# Nanobody designs against a DUF6961 family protein

The target was a DUF6961 family protein from an unclassified Novosphingobium.

Target sequence: MSPRPILDMQMTENRHLWACALEVERQHGEDASSFALQRANELEALGAFEGARAWRAIHLRIGVLGAGGDCAWQ

Starting nanobody, numbered sequentially rather than by an antibody scheme: QVQLQESGGGLVQPGGSLRLSCAASGSIFSVLRSGWYRQTPGNQRELVATILAGGRTNYADSLKGRFTISRENAENTVYLQMNSLKPEDTAIYYCKYLVLLPGGNVEYYWGQGTQVTVSS

A model of the two together, with the target as the first chain:
């Protein structure tokens, strides 16, 4: 197996997580962060741990997008 | 890698309008957020407005209603429409982008700034 397919899959996953974060933000606006966290918690409670991990990664990315991140001078 | 170019600044009378533009060029996978900041001598840069890739906007409270941020998705260009300008709006205006690069890193980029002067 070529190392490039493995790297491409990792970059594709990161791009997918960002696309998901952007779509959740578009759909839920100011509620996006709480929505993503609630989904992660619901999946964890059901034992769907891989899905829960993905939603926590989405939640973190929504935090980066947040308007509050620009309130402090950078 | 990524370069931002502001334009549209200049001299305008009180009550007038200006439209600033900021075009991004270079290797970009996705623009996550764009924004405008301004700076007067002796002060730190202050937030004017931001727009997320999904379209959600945020404005400094004191500027709400007079300034509008918008985006042209196809050309990675963000605009700031400034109406009812006042002398206190005189500043250097900077654009800032939050960018997802093809390599996966997320980075901020600043423009060089464009001067807006509001004076009779």
């Amino acid at each position: 197996m070529s190392p490039r397919p493995i790297l491409d899959m990792q970059m594709t996953e990161n791009r997918h997580l960002w696309a998901c974060a952007l779509e959740v933000e578009r759909q839920h606006g100011e509620d996006a962060s709480s929505f993503a966290l609630q989904r992660a918690n619901e999946l964890e409670a059901l034992g769907a741990f891989e899905g829960a991990r993905a939603w926590r990664a989405i939640h973190l990315r929504i935090g980066v997008l947040g308007a509050g991140g620009d309130c402090a001078w950078q | 890698q990524v370069q931002l170019q502001e334009s549209g600044g200049g001299l305008v009378q009180p009550g007038g309008s200006l439209r600033l533009s900021c075009a991004a060029s270079g290797s970009i996978f996705s623009v996550l957020r764009s924004g405008w900041y301004r700076q007067t001598p002796g002060n730190q840069r202050e937030l004017v407005a931001t727009i997320l890739a999904g379209g959600r906007t945020n404005y400094a409270d004191s500027l709400k209603g007079r300034f509008t941020i918008s985006r042209e998705n196809a050309e990675n260009t963000v605009y700031l429409q400034m109406n009812s300008l006042k002398p206190e709006d005189t500043a250097i205006y900077y654009c800032k982008y939050l960018v997802l690069l093809p390599g996966g890193n997320v980075e901020y980029y600043w423009g060089q700034g464009t001067q807006v002067t509001v004076s009779s």

All structures and binding effects here are model predictions and may differ from what experiments would show.

## CDR1 and its neighbours

The first design combined F29Y and R33K in CDR1, where F29 lay against target R15 and R33 hydrogen-bonded to the backbone of target L65. Interaction with the target was predicted to be favoured over the start, and both replacements were kept. Y29 stayed on R15, while K33 bonded to the target's L65 and G66 backbones and formed a salt bridge with its D70. Binder Y37 gained a bond to the D70 backbone. These polar links may explain the gain, though neither replacement was isolated.

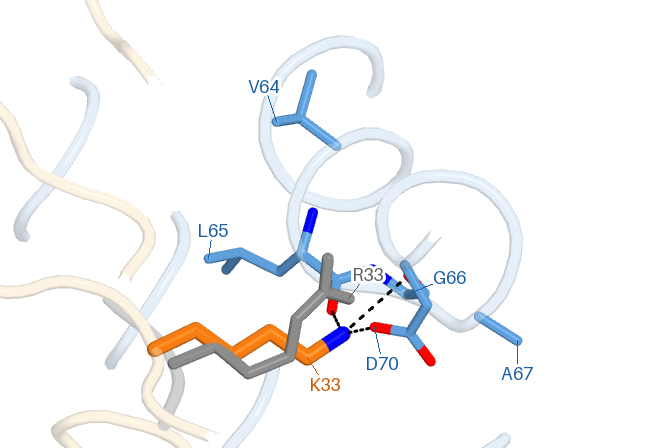
R33K near target L65, G66 and D70, with the old side chain gray, the new one orange and target residues blue. The close-ups each come from a single predicted structure, whose polar contacts are dashed; the text follows the consensus of the predictions, so the two can differ.

L32M, L52Q and R56H altered a CDR1 leucine on target W18, a CDR2 leucine on target E25 and L65, and a CDR2 arginine salt-bridged to E25. Predicted binding was greatly impaired relative to the running best. The binder could not be placed reliably, leaving no contacts to interpret.

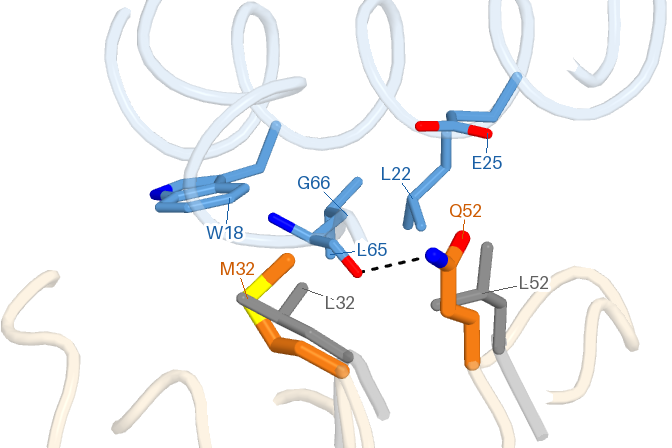
L32M and L52Q with target W18, L22, E25 and L65.

L32F and R56Y changed the same W18 and E25 contacts, alongside Y108R in CDR3, where tyrosine had bonded to the backbone of target G69. The modelled hold on the target was much weaker. No dependable arrangement emerged, so the cause remained open.

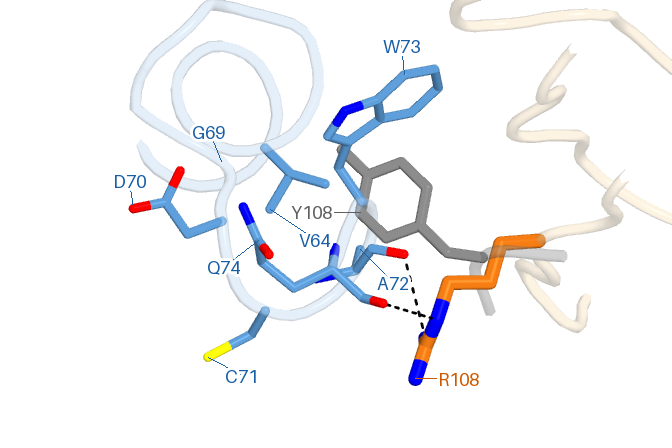
Y108R with target G69, D70 and W73.

Y29F, K33Y and A53G replaced the ring on target R15, the lysine paired with target D70 and a CDR2 alanine against target L22. So edited, the binder was expected to bind less strongly. F29 kept its contact, but G53 only grazed L22, and Y33 met target G68 and G69 as the binder shifted. Losing the salt bridge and the hydrogen bonds from binder Y37 and Y108 probably contributed.

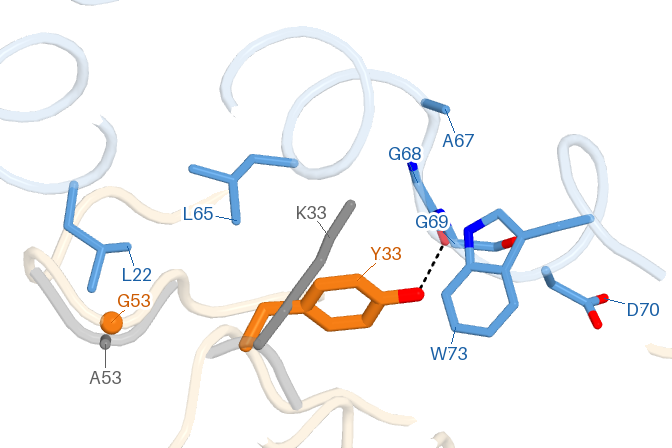
K33Y and A53G with target L22, G68, G69 and D70.

K33W, R56Q and Y108W exchanged the polar partners of target D70, E25 and G69, respectively. With these installed, the design was predicted to be an inferior binder. W33 retained a bond to the target L65 backbone, Q56 rested on target R26, and W108 covered target G68 and G69. The new packing apparently did not compensate for the lost salt bridges.

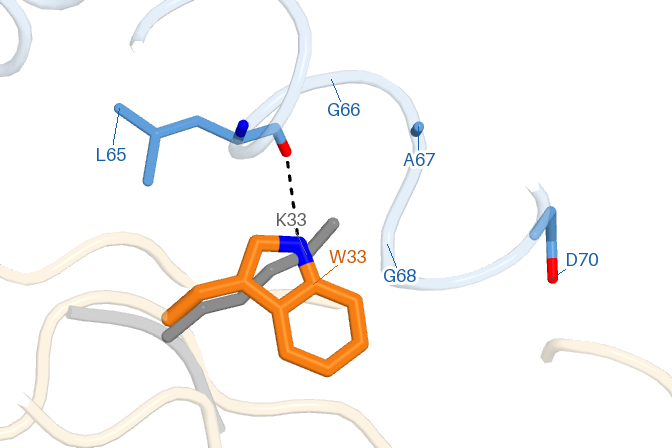
K33W with target L65, G68 and D70.

## Around target W18 and D70

T50I changed a CDR2 threonine that brushed target D70. In CDR3, L100I changed a leucine on target W18, and E107K a glutamate with no lasting contact. Predicted interaction was strongly disfavoured. The new residues made much the same contacts, but the binder shifted and its Y37 and Y108 lost their hydrogen bonds. The contacts did not reveal which replacement was responsible.

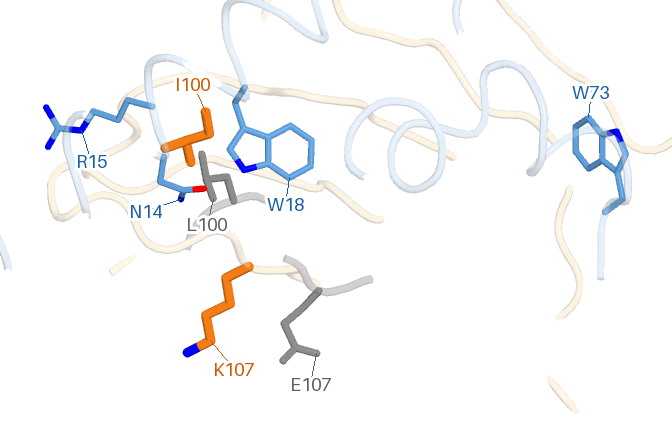
L100I and E107K with target N14, R15, W18 and W73.

Y29S and K33Y replaced the partners of target R15 and D70, while L98Y enlarged a CDR3 residue that scarcely reached target V64 and L65. Carrying these, the binder was severely impaired in computed binding. Its position on the target was too uncertain to support an explanation.

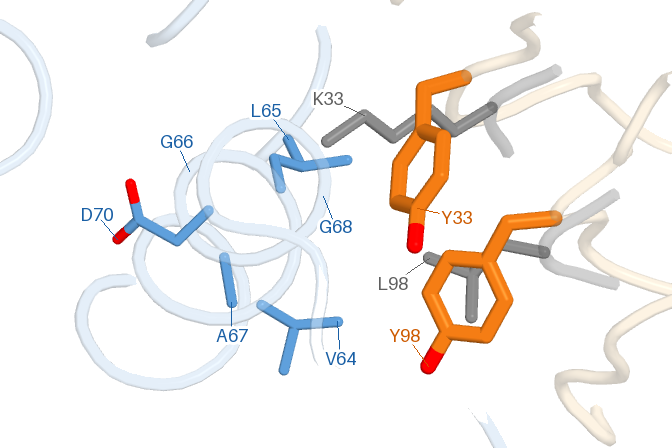
K33Y and L98Y with target V64, L65 and D70.

Y29E, L32Y and R56H changed residues touching target R15, W18 and E25, respectively. The predicted hold was weaker than that of the running best. E29 formed a salt bridge with R15, and Y32 spanned target W18 and L22. However, H56 barely met E25, and binder A53, L100 and Y108 lost contacts, which may have outweighed the new charge pair.

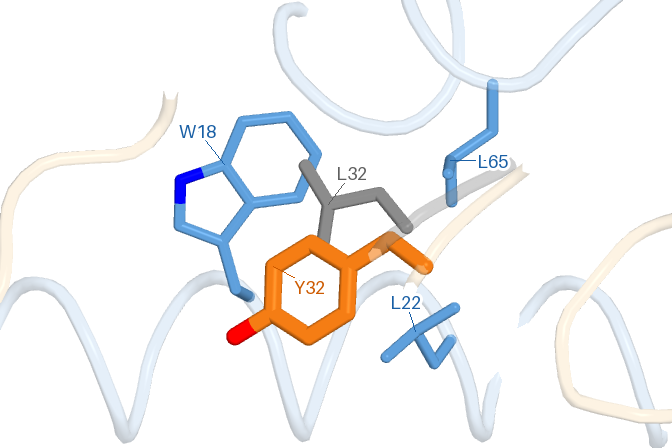
L32Y with target W18, L22 and L65.

T50R and Y108V replaced the threonine near target D70 and the tyrosine bonded to target G69. This design was expected to bind less strongly. Neither new residue made a steady contact, binder Y37 lost its bond to D70, and binder L52 left target L65. A positive charge near an aspartate was evidently not enough to create a salt bridge.

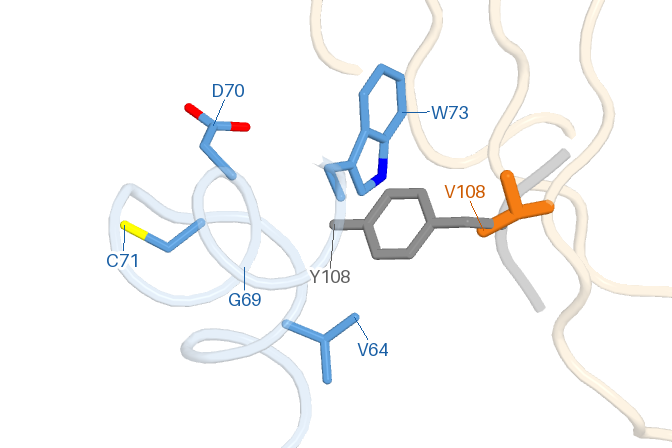
Y108V with target G69, D70 and W73.

Y29S, K33Y and A53G revisited the contacts with target R15, D70 and L22. The result was modelled as a far inferior binder. In a shifted complex, Y33 lay on target G68 and G69, while S29 and G53 hardly reached their partners. The earlier Y29F, K33Y, A53G design differed only at binder position 29 and suffered less, suggesting that a ring against the arginine was useful.

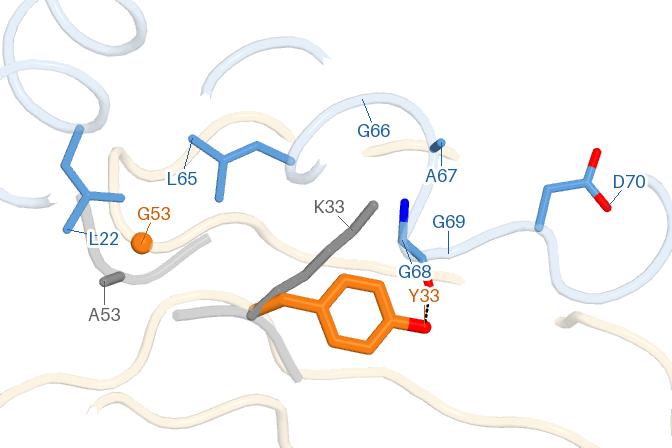
K33Y and A53G with target L22, G68 and G69.

K33R replaced the partner of target D70, joined in CDR3 by G103N, where glycine skimmed target M11, and V106L, where valine lay on target W18. Interaction was predicted to be heavily disfavoured. N103 and L106 kept similar contacts, but R33 bonded only to the target L65 backbone, and binder Y37 and Y108 lost their bonds. Arginine seemed unable to reproduce lysine's geometry despite sharing its charge.

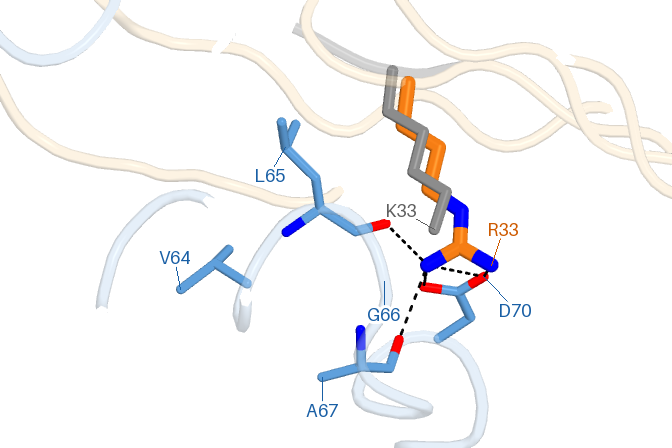
K33R with target L65, G66 and D70.

L98F, P102R and V106Q all fell in CDR3. L98 had grazed target V64 and L65, the P102 backbone had bonded to target R15, and V106 had rested on target W18. Predicted binding improved, and this design became the running best. F98 packed against W18 and V64, R102 kept the backbone bond, and Q106 stayed on W18 while hydrogen-bonding to it and to target N14. Fuller aromatic packing and the amide's bonds plausibly outweighed the loss of binder Y108's bond to target G69.

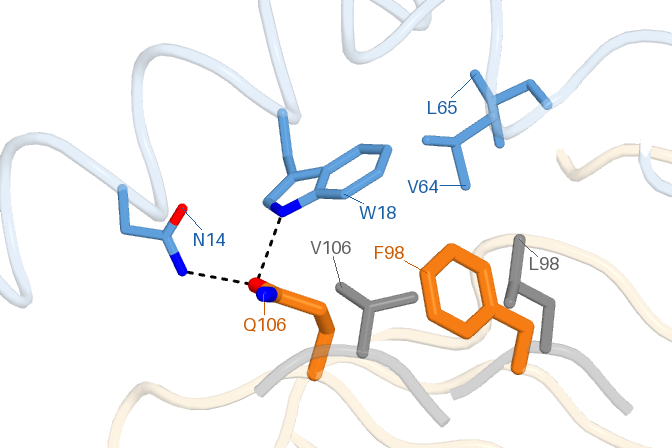
L98F and V106Q with target N14, W18, V64 and L65.

## CDR2 and the surface around target L22 and E25

Y29F removed the hydroxyl from the ring on target R15, and A53I enlarged the alanine on target L22. The modelled hold was weaker than that of the new running best. Both residues kept their partners, so the contacts did not explain the decline.

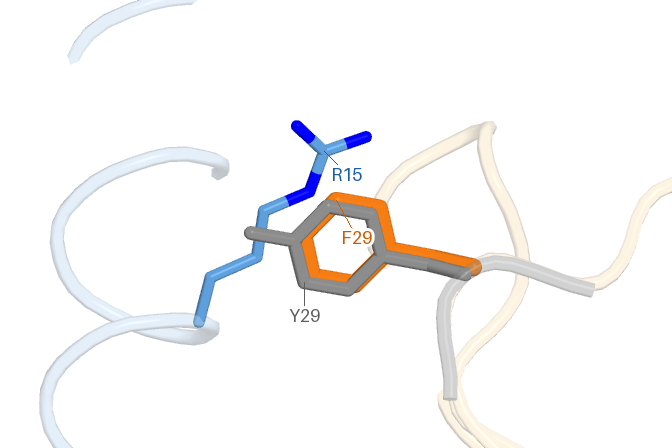
Y29F with target R15.

L32W, T50Q and R102W replaced the leucine on target W18, a threonine now hydrogen-bonded to target D70, and the arginine whose backbone bonded to target R15. The binder was expected to bind far less strongly. No reliable complex was obtained, so crowding by the larger side chains remained only a possibility.

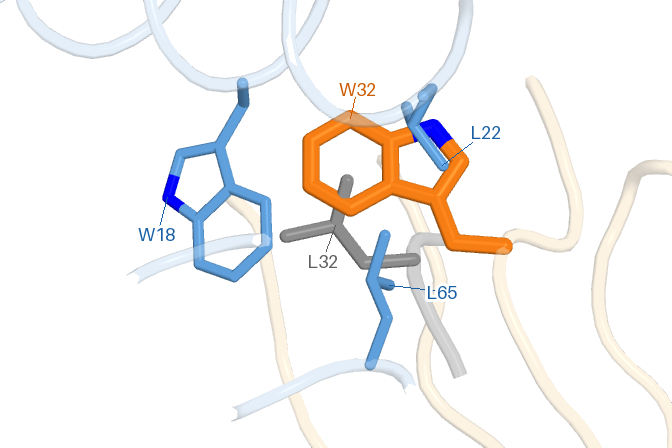
L32W with target W18, L22 and L65.

R56K, N58P and G104T altered the salt bridge partner of target E25, a CDR2 asparagine bonded to target D70, and a CDR3 glycine whose backbone bonded to target N14. With these installed, the design was predicted to be a much poorer binder. K56 kept the salt bridge but no longer lay on target G29, P58 met target A67, and T104 kept its bond while adding target M11. The lost D70 bond or proline's backbone constraint may have been costly.

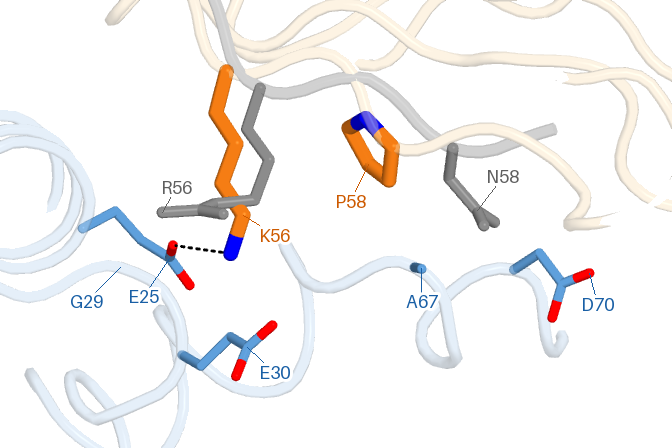
R56K and N58P with target E25, G29, A67 and D70.

Y29F, L52P and A53F changed the ring on target R15, the leucine on target E25 and L65, and the alanine on target L22. Computed interaction was strongly disfavoured. Both phenylalanines kept those contacts, but P52 only brushed L65, and binder R56 lost its salt bridge with E25. Proline or the bulky F53 may have distorted CDR2.

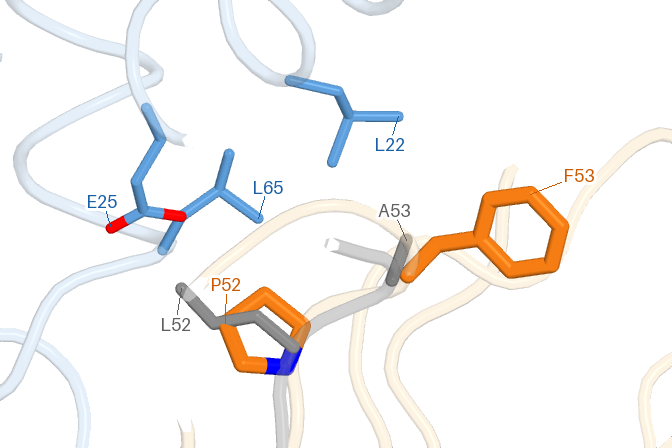
L52P and A53F with target L22, E25 and L65.

L52R, A53G and G54S replaced the same leucine on target E25 and L65, the alanine on target L22, and a glycine without steady contact. Carrying them, the binder improved in predicted binding over the running best, and all were kept. R52 preserved leucine's packing and added a salt bridge with E25, the G53 backbone bonded to target R26, and S54 lay against L22 and E25 while hydrogen-bonding to the latter. Surrounding the glutamate with complementary groups probably helped, although no replacement was tested alone.

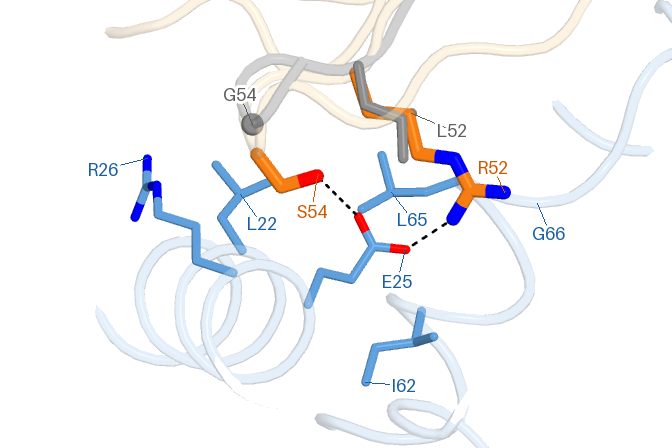
L52R and G54S with target L22, E25, R26 and L65.

## The whole interface

This last design was the best overall, with predicted binding far better than the start and a confidently modelled interface. It carried F29Y, R33K, L52R, A53G, G54S, L98F, P102R and V106Q.

Final sequence: QVQLQESGGGLVQPGGSLRLSCAASGSIYSVLKSGWYRQTPGNQRELVATIRGSGRTNYADSLKGRFTISRENAENTVYLQMNSLKPEDTAIYYCKYFVLLRGGNQEYYWGQGTQVTVSS

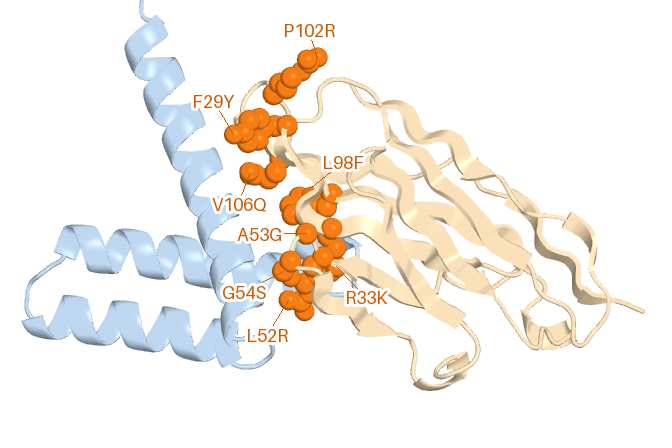
The final complex, with the target pale blue, the binder pale orange and side chains that differ from the start as orange spheres.

The predictions favoured hydrophobic packing around target W18, supplied by binder L32, F98 and L100, with an amide at binder 106 bonding to target N14 and W18. They also favoured an aromatic ring at binder 29 against target R15. Target E25 was best served by arginines at binder 52 and 56 and a small hydroxyl side chain at 54, with glycine at 53 in that setting. Lysine was preferred at binder 33 for bonding to the backbone around target L65, although in the final complex the salt bridge with target D70 came from binder K96.

The predictions argued against aromatic residues or arginine at binder 33, bulky residues at 53, proline at 52 or 58, and the replacements tried at binder L32, T50, R56 and Y108. Because replacements came in groups, these preferences apply most securely to the combinations examined.